# A nanobody against a GST N-terminal domain-containing protein

Target, a GST N-terminal domain-containing protein from Gammaproteobacteria: MKLYFSKGACSLGVRILINELGLDVEYESVNLRSKTTEKGDNFLDINPKGAVPVLEITPEKRLTENVVILQYLADTHNAASLLPAVVKSLKEEQ

Starting nanobody: QVQLQESGGGLVQTGGSLRLSCKASGRPVEILIAAWSRQAPGKQREFVASIFSRIGITYYSGSVKGRFTVSRDNAKETVYLQMNDLKPEDSAVYYCAALVRFLDTPTGETDTYWGRGTQVTVSS

The site was largely helical, with residues numbered sequentially along each chain rather than by an antibody scheme. The nanobody's CDR2 met target Glu20 with backbone hydrogen bonds and set nonpolar side chains against Ile16 and Val86. Binder Phe47, Ser50 and Tyr59 gathered around target Ser89, while CDR3 reached target His77, Asn78, Ala79 and Leu82.

All structures and binding outcomes here were computed, not measured. Each variant was built on the running best, initially the starting nanobody, and compared with it.

## I33R/F52E/S53K/R54N

I33R/F52E/S53K/R54N was predicted to destabilize the complex greatly, and no reliable binding mode emerged. Binder Phe52 had rested against target Ile16, Glu20 and Val86, while the other mutated residues also met Glu20. A glutamate at 52 would put negative charge beside both nonpolar groups and another carboxylate, a plausible but unisolated cause. The starting nanobody was kept.

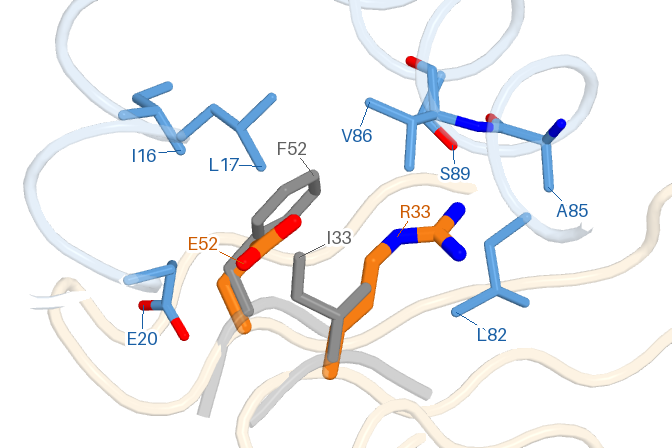
I33R and F52E are overlaid on the earlier pose near target Ile16, Glu20 and Val86, with old side chains gray, new ones orange and target residues blue. These views use one predicted model apiece and draw its polar contacts as dashes; the text goes by what most predictions agree on, which may be fewer bonds.

## L32I/F52S/T112D

A large destabilization was predicted for L32I/F52S/T112D, which was dropped. Its placement was uncertain. Binder Leu32 had only grazed the target, but Thr112 had hydrogen-bonded to the backbone of target Asn78 and leaned on Leu82. Aspartate lacks threonine's hydroxyl and methyl, and serine could hardly fill the space left by binder Phe52, so either may have mattered.

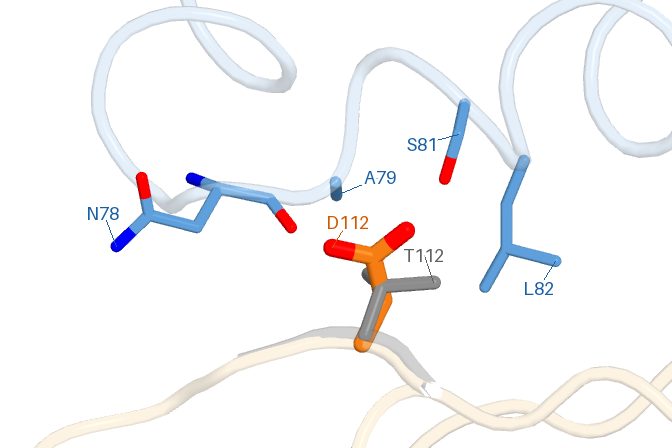
T112D is overlaid on the earlier pose beside target Asn78 and Leu82.

## I55A

I55A was predicted to stabilize the complex and became the running best. Binder residue 55 gave up its contact with target Ile16 but kept its backbone hydrogen bond to Glu20, and binder Asp111 gained contact with target Asn78. The isoleucine's bulk was evidently dispensable. A smaller residue may have let the loops settle better, though the contacts did not establish this.

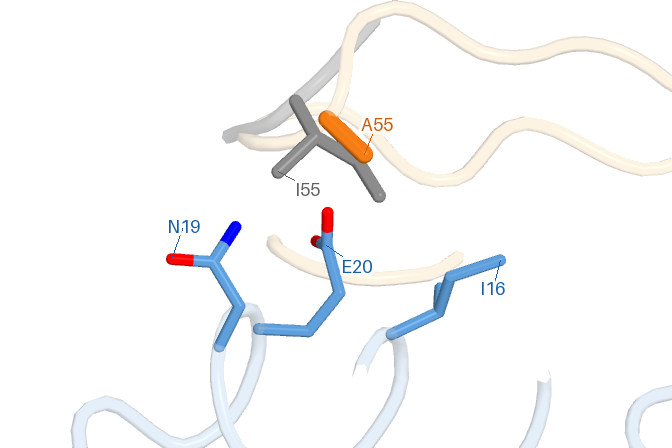
I55A is shown with target Ile16, Asn19 and Glu20.

## F52Y/R54H/T110F

F52Y/R54H/T110F was predicted to be strongly destabilizing, and the running best stood. The variant could not be placed reliably. Binder Phe52 by now also reached target Ser89 and Leu90, and a tyrosine hydroxyl might have been hard to accommodate in that largely nonpolar setting. Phenylalanine at 110 could not reproduce the threonine's hydrogen bond to the backbone of target His77.

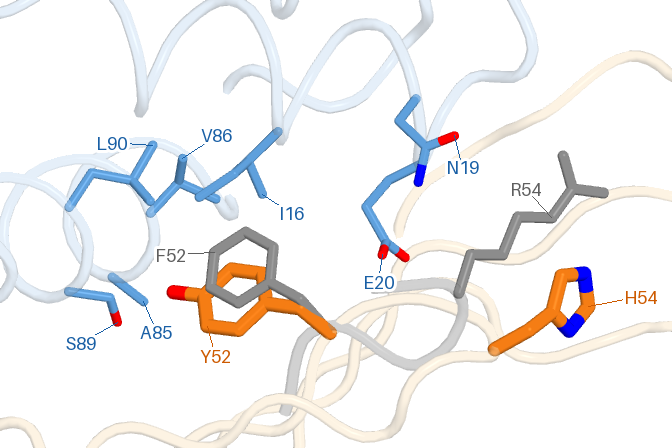
F52Y and R54H are overlaid on the earlier pose near target Ile16, Glu20 and Val86.

## F52H/I57F/L99I

With F52H/I57F/L99I, predicted stability fell sharply, and the variant was set aside. No dependable pose was found. Histidine made binder position 52 more polar, phenylalanine enlarged its neighbor against target Ile16, and isoleucine moved the branch point of the side chain facing target Ala79. Any of these could have spoiled a close fit.

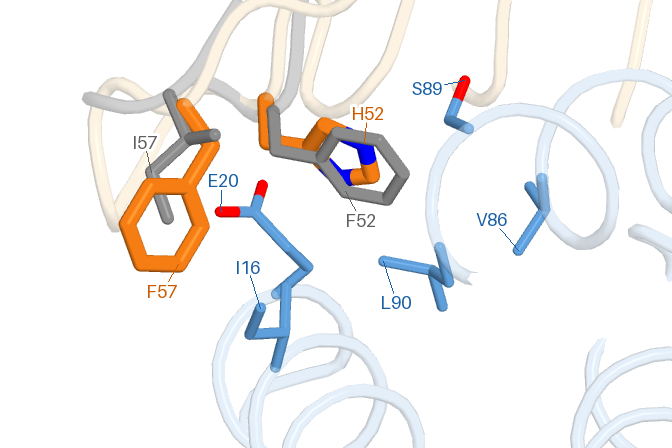
F52H and I57F are overlaid on the earlier pose around target Ile16 and Val86.

## F52Y/S53H/T110S

The computed effect of F52Y/S53H/T110S was a large destabilization, so the I55A design remained the running best. Serine retained a hydroxyl at binder position 110, yet no credible binding mode appeared. Suspicion therefore fell more on the CDR2 mutations, both of which added bulk near target Glu20, although this variant could not separate them.

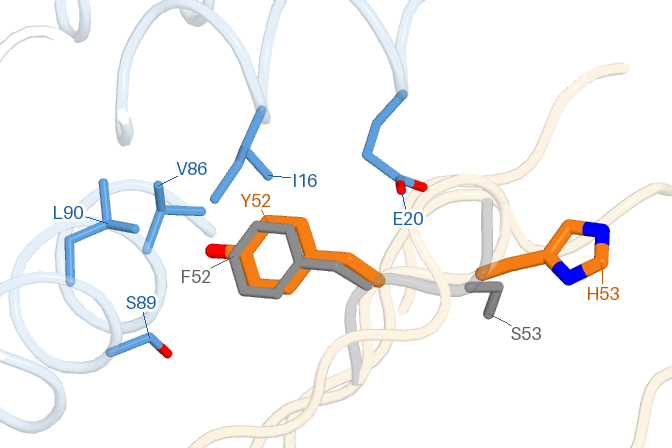
F52Y and S53H are shown with target Ile16, Glu20 and Val86.

## R54Y/L99F/R101S/T112I

R54Y/L99F/R101S/T112I was predicted to destabilize the complex severely and was not kept. Its pose was unresolved. The side chains of binder Arg101 and Thr112 had hydrogen-bonded to the target backbone at Leu21 and Asn78, respectively. Serine was probably too short for the first role, isoleucine had no hydroxyl for the second, and the ring at 99 may have crowded target Ala79.

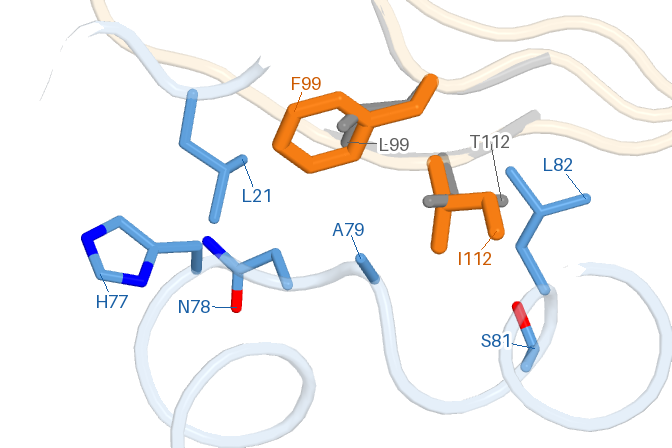
L99F and T112I are overlaid on the earlier pose near target Asn78, Ala79 and Leu82.

## I33S/R54N/L99N/R101I

For I33S/R54N/L99N/R101I, the prediction was a far less stable complex, leaving the running best unchanged. Binder Ile33 had lain against target Glu20 and Leu82, and binder Leu99 against target Ala79. Polar replacements probably covered these surfaces poorly, while isoleucine at 101 could not donate arginine's hydrogen bond. Without a trustworthy pose, these explanations remained tentative.

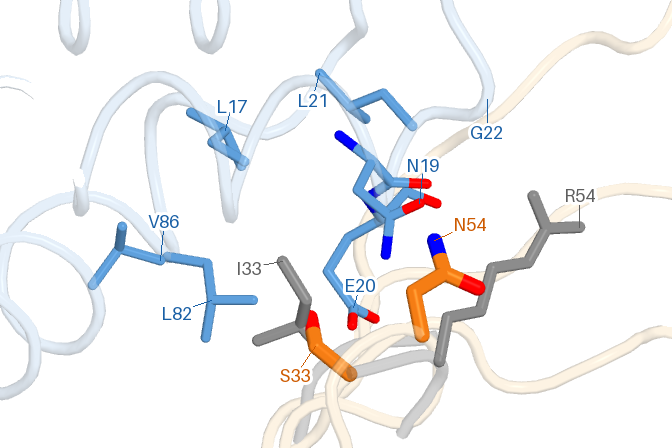
R54N and I33S are overlaid on the earlier pose near target Glu20 and Leu82.

## R54Q/A55V/I57L/D111N

R54Q/A55V/I57L/D111N was predicted to stabilize the complex, and all four mutations were carried forward. Binder Gln54 preserved the backbone hydrogen bond and contact with target Glu20, so a positive charge was not required there. Val55 kept its own backbone bond and added contact with target Asn19 and Glu20.

Binder Leu57 still covered target Ile16, whereas Asn111 only brushed target His77 and Asn78. Valine's added surface was a plausible source of the gain, but no mutation could be credited alone.

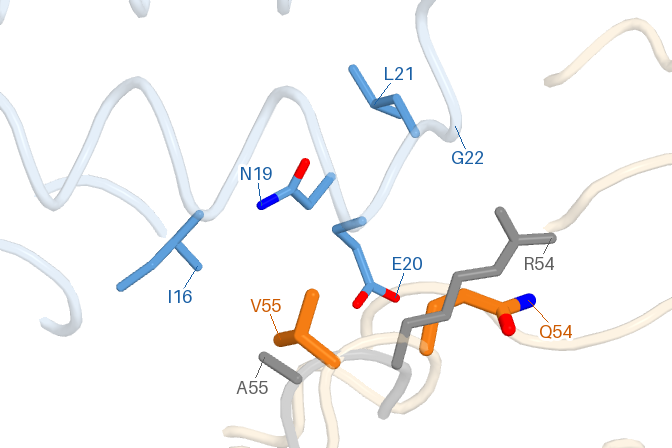
R54Q and A55V are shown with target Ile16, Asn19 and Glu20.

## E30R/Y59F/E109P

Stabilization was predicted for E30R/Y59F/E109P, which became the running best. Binder Phe59 lay against target Ser89, Leu90 and Glu93, as the tyrosine had. Position 30 made no lasting contact before or after, Pro109 came lightly against target Asn78, and binder Ile33 lost a contact with target Val86. The contacts did not explain the gain, though proline may have stiffened CDR3 and phenylalanine may have been easier to bury.

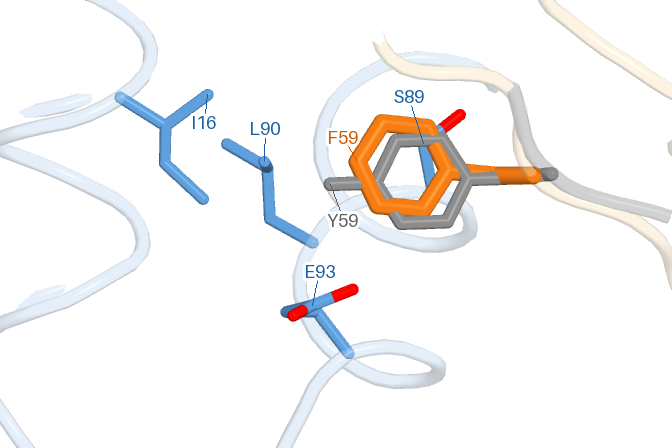
Y59F is shown with target Ser89, Leu90 and Glu93.

## L32F/V55N/L99F/T110A

L32F/V55N/L99F/T110A was discarded after a prediction of heavy destabilization. No convincing pose emerged. Alanine removed the binder hydroxyl that had bonded to the backbone of target His77, and asparagine replaced the nonpolar valine beside target Asn19 and Glu20. Larger rings at binder positions 32 and 99 may have compounded these losses.

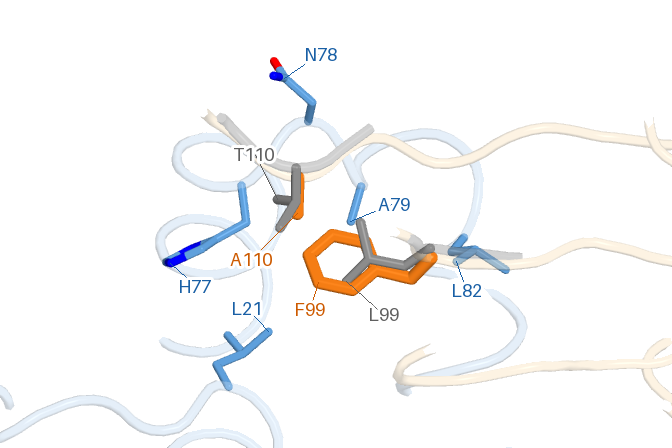
L99F and T110A are overlaid on the earlier pose near target His77, Asn78 and Ala79.

## I33K/F59V/T110V

I33K/F59V/T110V was predicted to destabilize the complex greatly and was not adopted. The nanobody took a different pose. Its Lys33 left target Glu20 for a hydrogen bond to Gln71 and a salt bridge with Asp75. Binder Val59 met target Tyr72, Asp75 and Thr76, and Val110 met target Val67. These new contacts apparently could not make up for the original arrangement.

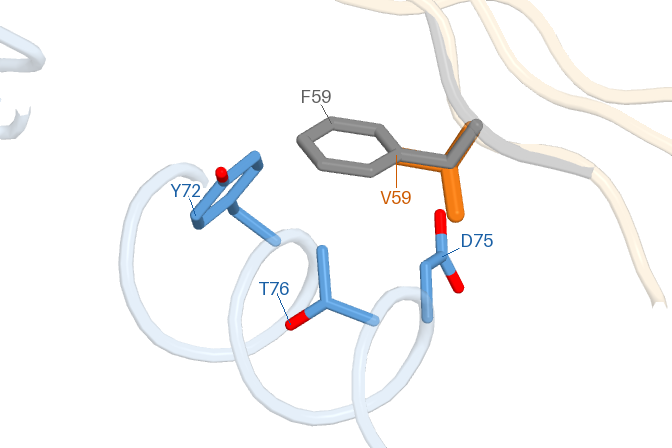
F59V is shown near target Tyr72, Asp75 and Thr76, with the old binder overlaid on the new pose.

## S53H

S53H alone was predicted to cause a large destabilization, so serine stayed. Binder residue 53 retained its backbone hydrogen bond to target Glu20, and the contacts offered no explanation. The larger ring may have strained the CDR2 turn. This mutation could also have contributed to the earlier result for F52Y/S53H/T110S.

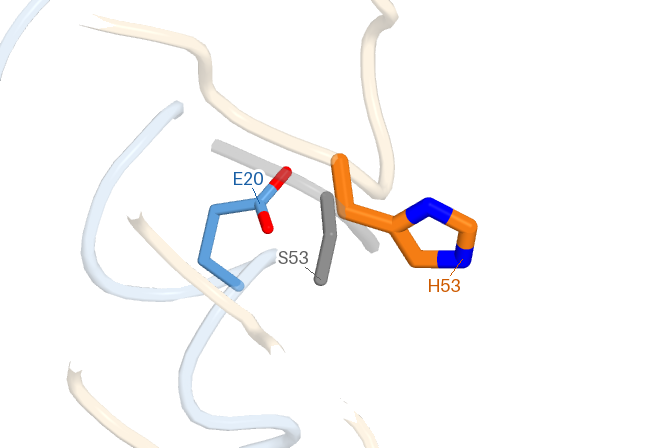
S53H is shown beside target Glu20.

## Q54R/V55S/L57I

The complex was predicted to be much less stable with Q54R/V55S/L57I, and the running best held. Binder Arg54 added a hydrogen bond to the backbone of target Asn19, Ser55 added one to Glu20, and Ile57 still met target Ile16. However, the valine's nonpolar contacts disappeared, binder Phe47 lost target Ser89, and binder Phe52 lost target Val86. The extra polar bonds seemingly did not repay the looser fit.

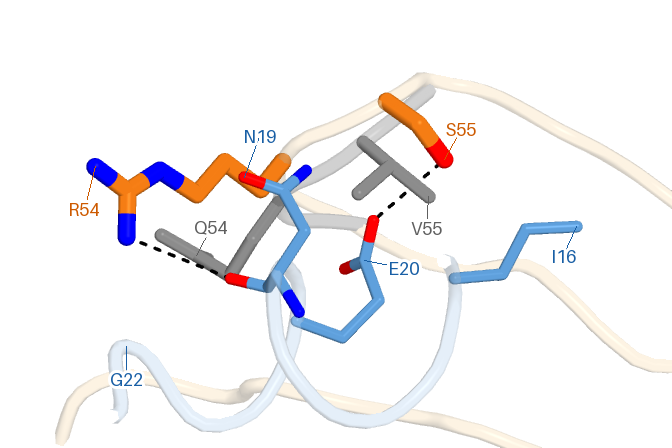
Q54R and V55S are shown with target Ile16, Asn19 and Glu20.

## F59Y

The reversion F59Y was predicted to destabilize the complex, and phenylalanine was retained. Binder Tyr59 still met target Ser89 and Glu93 but no longer Leu90. Tyrosine had reached Leu90 in earlier designs, so that loss depended on context. The comparison nevertheless isolated a preference for the ring without a hydroxyl, suggesting that Y59F had contributed to the earlier gain.

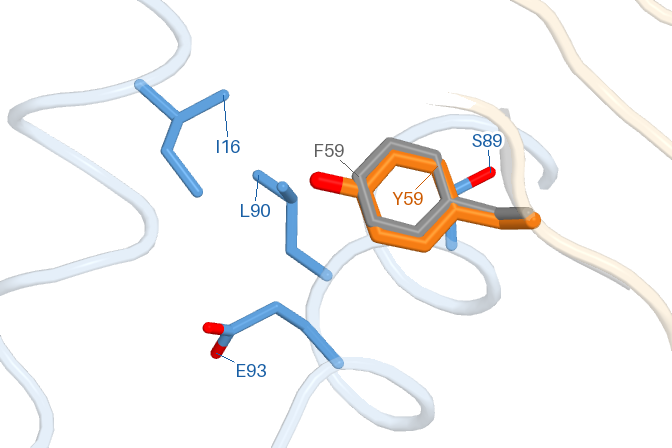
F59Y is shown with target Ser89, Leu90 and Glu93.

## I33H/A97F/A98L/T112S

I33H/A97F/A98L/T112S brought a large predicted destabilization and was set aside. The pose changed, with binder His33 touching target Gln71 and hydrogen-bonding to Asp75. Binder Phe97 grazed target Gln71, while Leu98 and Ser112 made no persistent contact. Both alanines had sat at the edge of target Leu82, so enlarging them may have helped dislodge CDR3 from its hydrogen bonds with target Asn78.

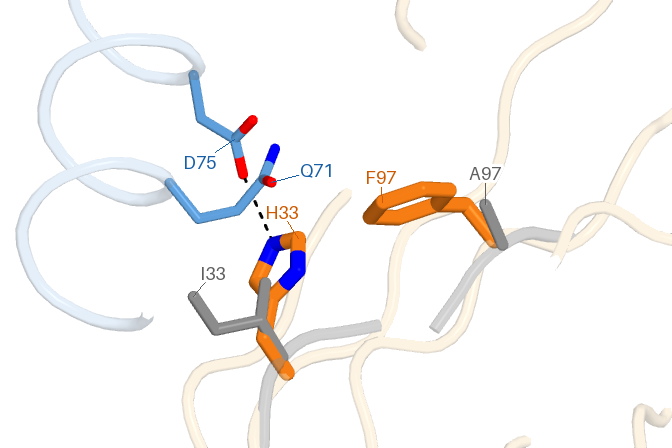
I33H and A97F are shown near target Gln71 and Asp75, with the old binder overlaid on the new pose.

## I33L/L99A/N111D

I33L/L99A/N111D was predicted to be strongly destabilizing and was not kept. It yielded no reliable pose. Alanine at binder position 99 probably left a gap against target Ala79, and leucine at 33 reshaped the surface facing target Glu20. Asp111 had been tolerated in earlier designs, making it a less likely cause.

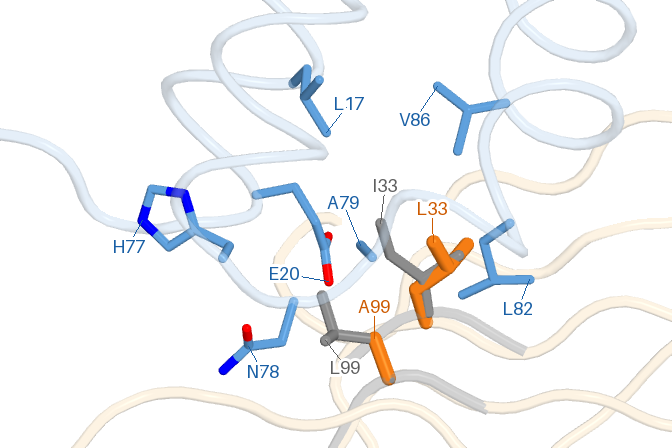
I33L and L99A are overlaid on the earlier pose near target Glu20, Ala79 and Leu82.

## The resulting design

The overall best carried E30R/R54Q/I55V/I57L/Y59F/E109P/D111N. It was predicted to form a far more stable complex than the starting nanobody, with a confidently modeled interface.

Final nanobody: QVQLQESGGGLVQTGGSLRLSCKASGRPVRILIAAWSRQAPGKQREFVASIFSQVGLTFYSGSVKGRFTVSRDNAKETVYLQMNDLKPEDSAVYYCAALVRFLDTPTGPTNTYWGRGTQVTVSS

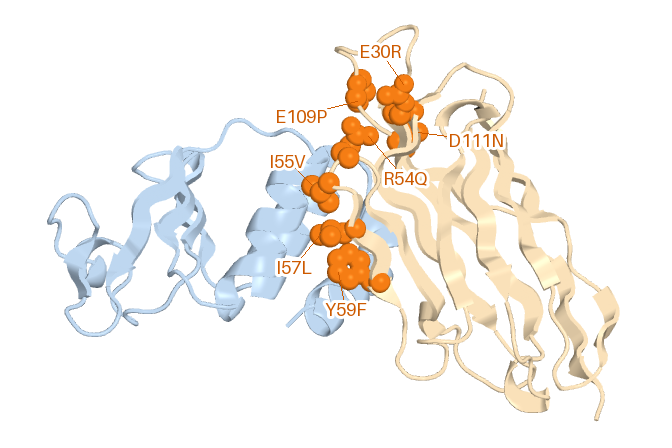
The whole final complex is shown with the target pale blue, the binder pale orange and side chains that differ from the start as orange spheres.

## What this target wants from a binder

The predictions favored a CDR2 that held target Glu20 through the backbone of binder residues 53 to 55. Serine was preferred to histidine at 53, glutamine served at 54, and small nonpolar residues, alanine or valine, suited 55. Around this turn, the favored design placed Phe52 against target Ile16, Val86 and Leu90, Leu57 against Ile16, and Ile33 against Glu20. Binder Phe47, Ser50 and Phe59 engaged the helix bearing target Ser89, with phenylalanine preferred to tyrosine at 59.

At the other end of the site, the predictions favored keeping binder Thr110 and Thr112 for hydrogen bonds to the backbone of target His77 and Asn78, and binder Leu99 against target Ala79. Framework Trp114 added a hydrogen bond to target Ser81.

Every variant that replaced binder Ile33, Phe52, Leu99, Thr110 or Thr112 was predicted to fare far worse, although always with other mutations present. On that evidence, the changes to avoid were polar groups in the nonpolar contacts, added bulk at 53 or near target Leu82, loss of the threonine hydroxyls, and new hydrogen bonds gained at the expense of a close fit.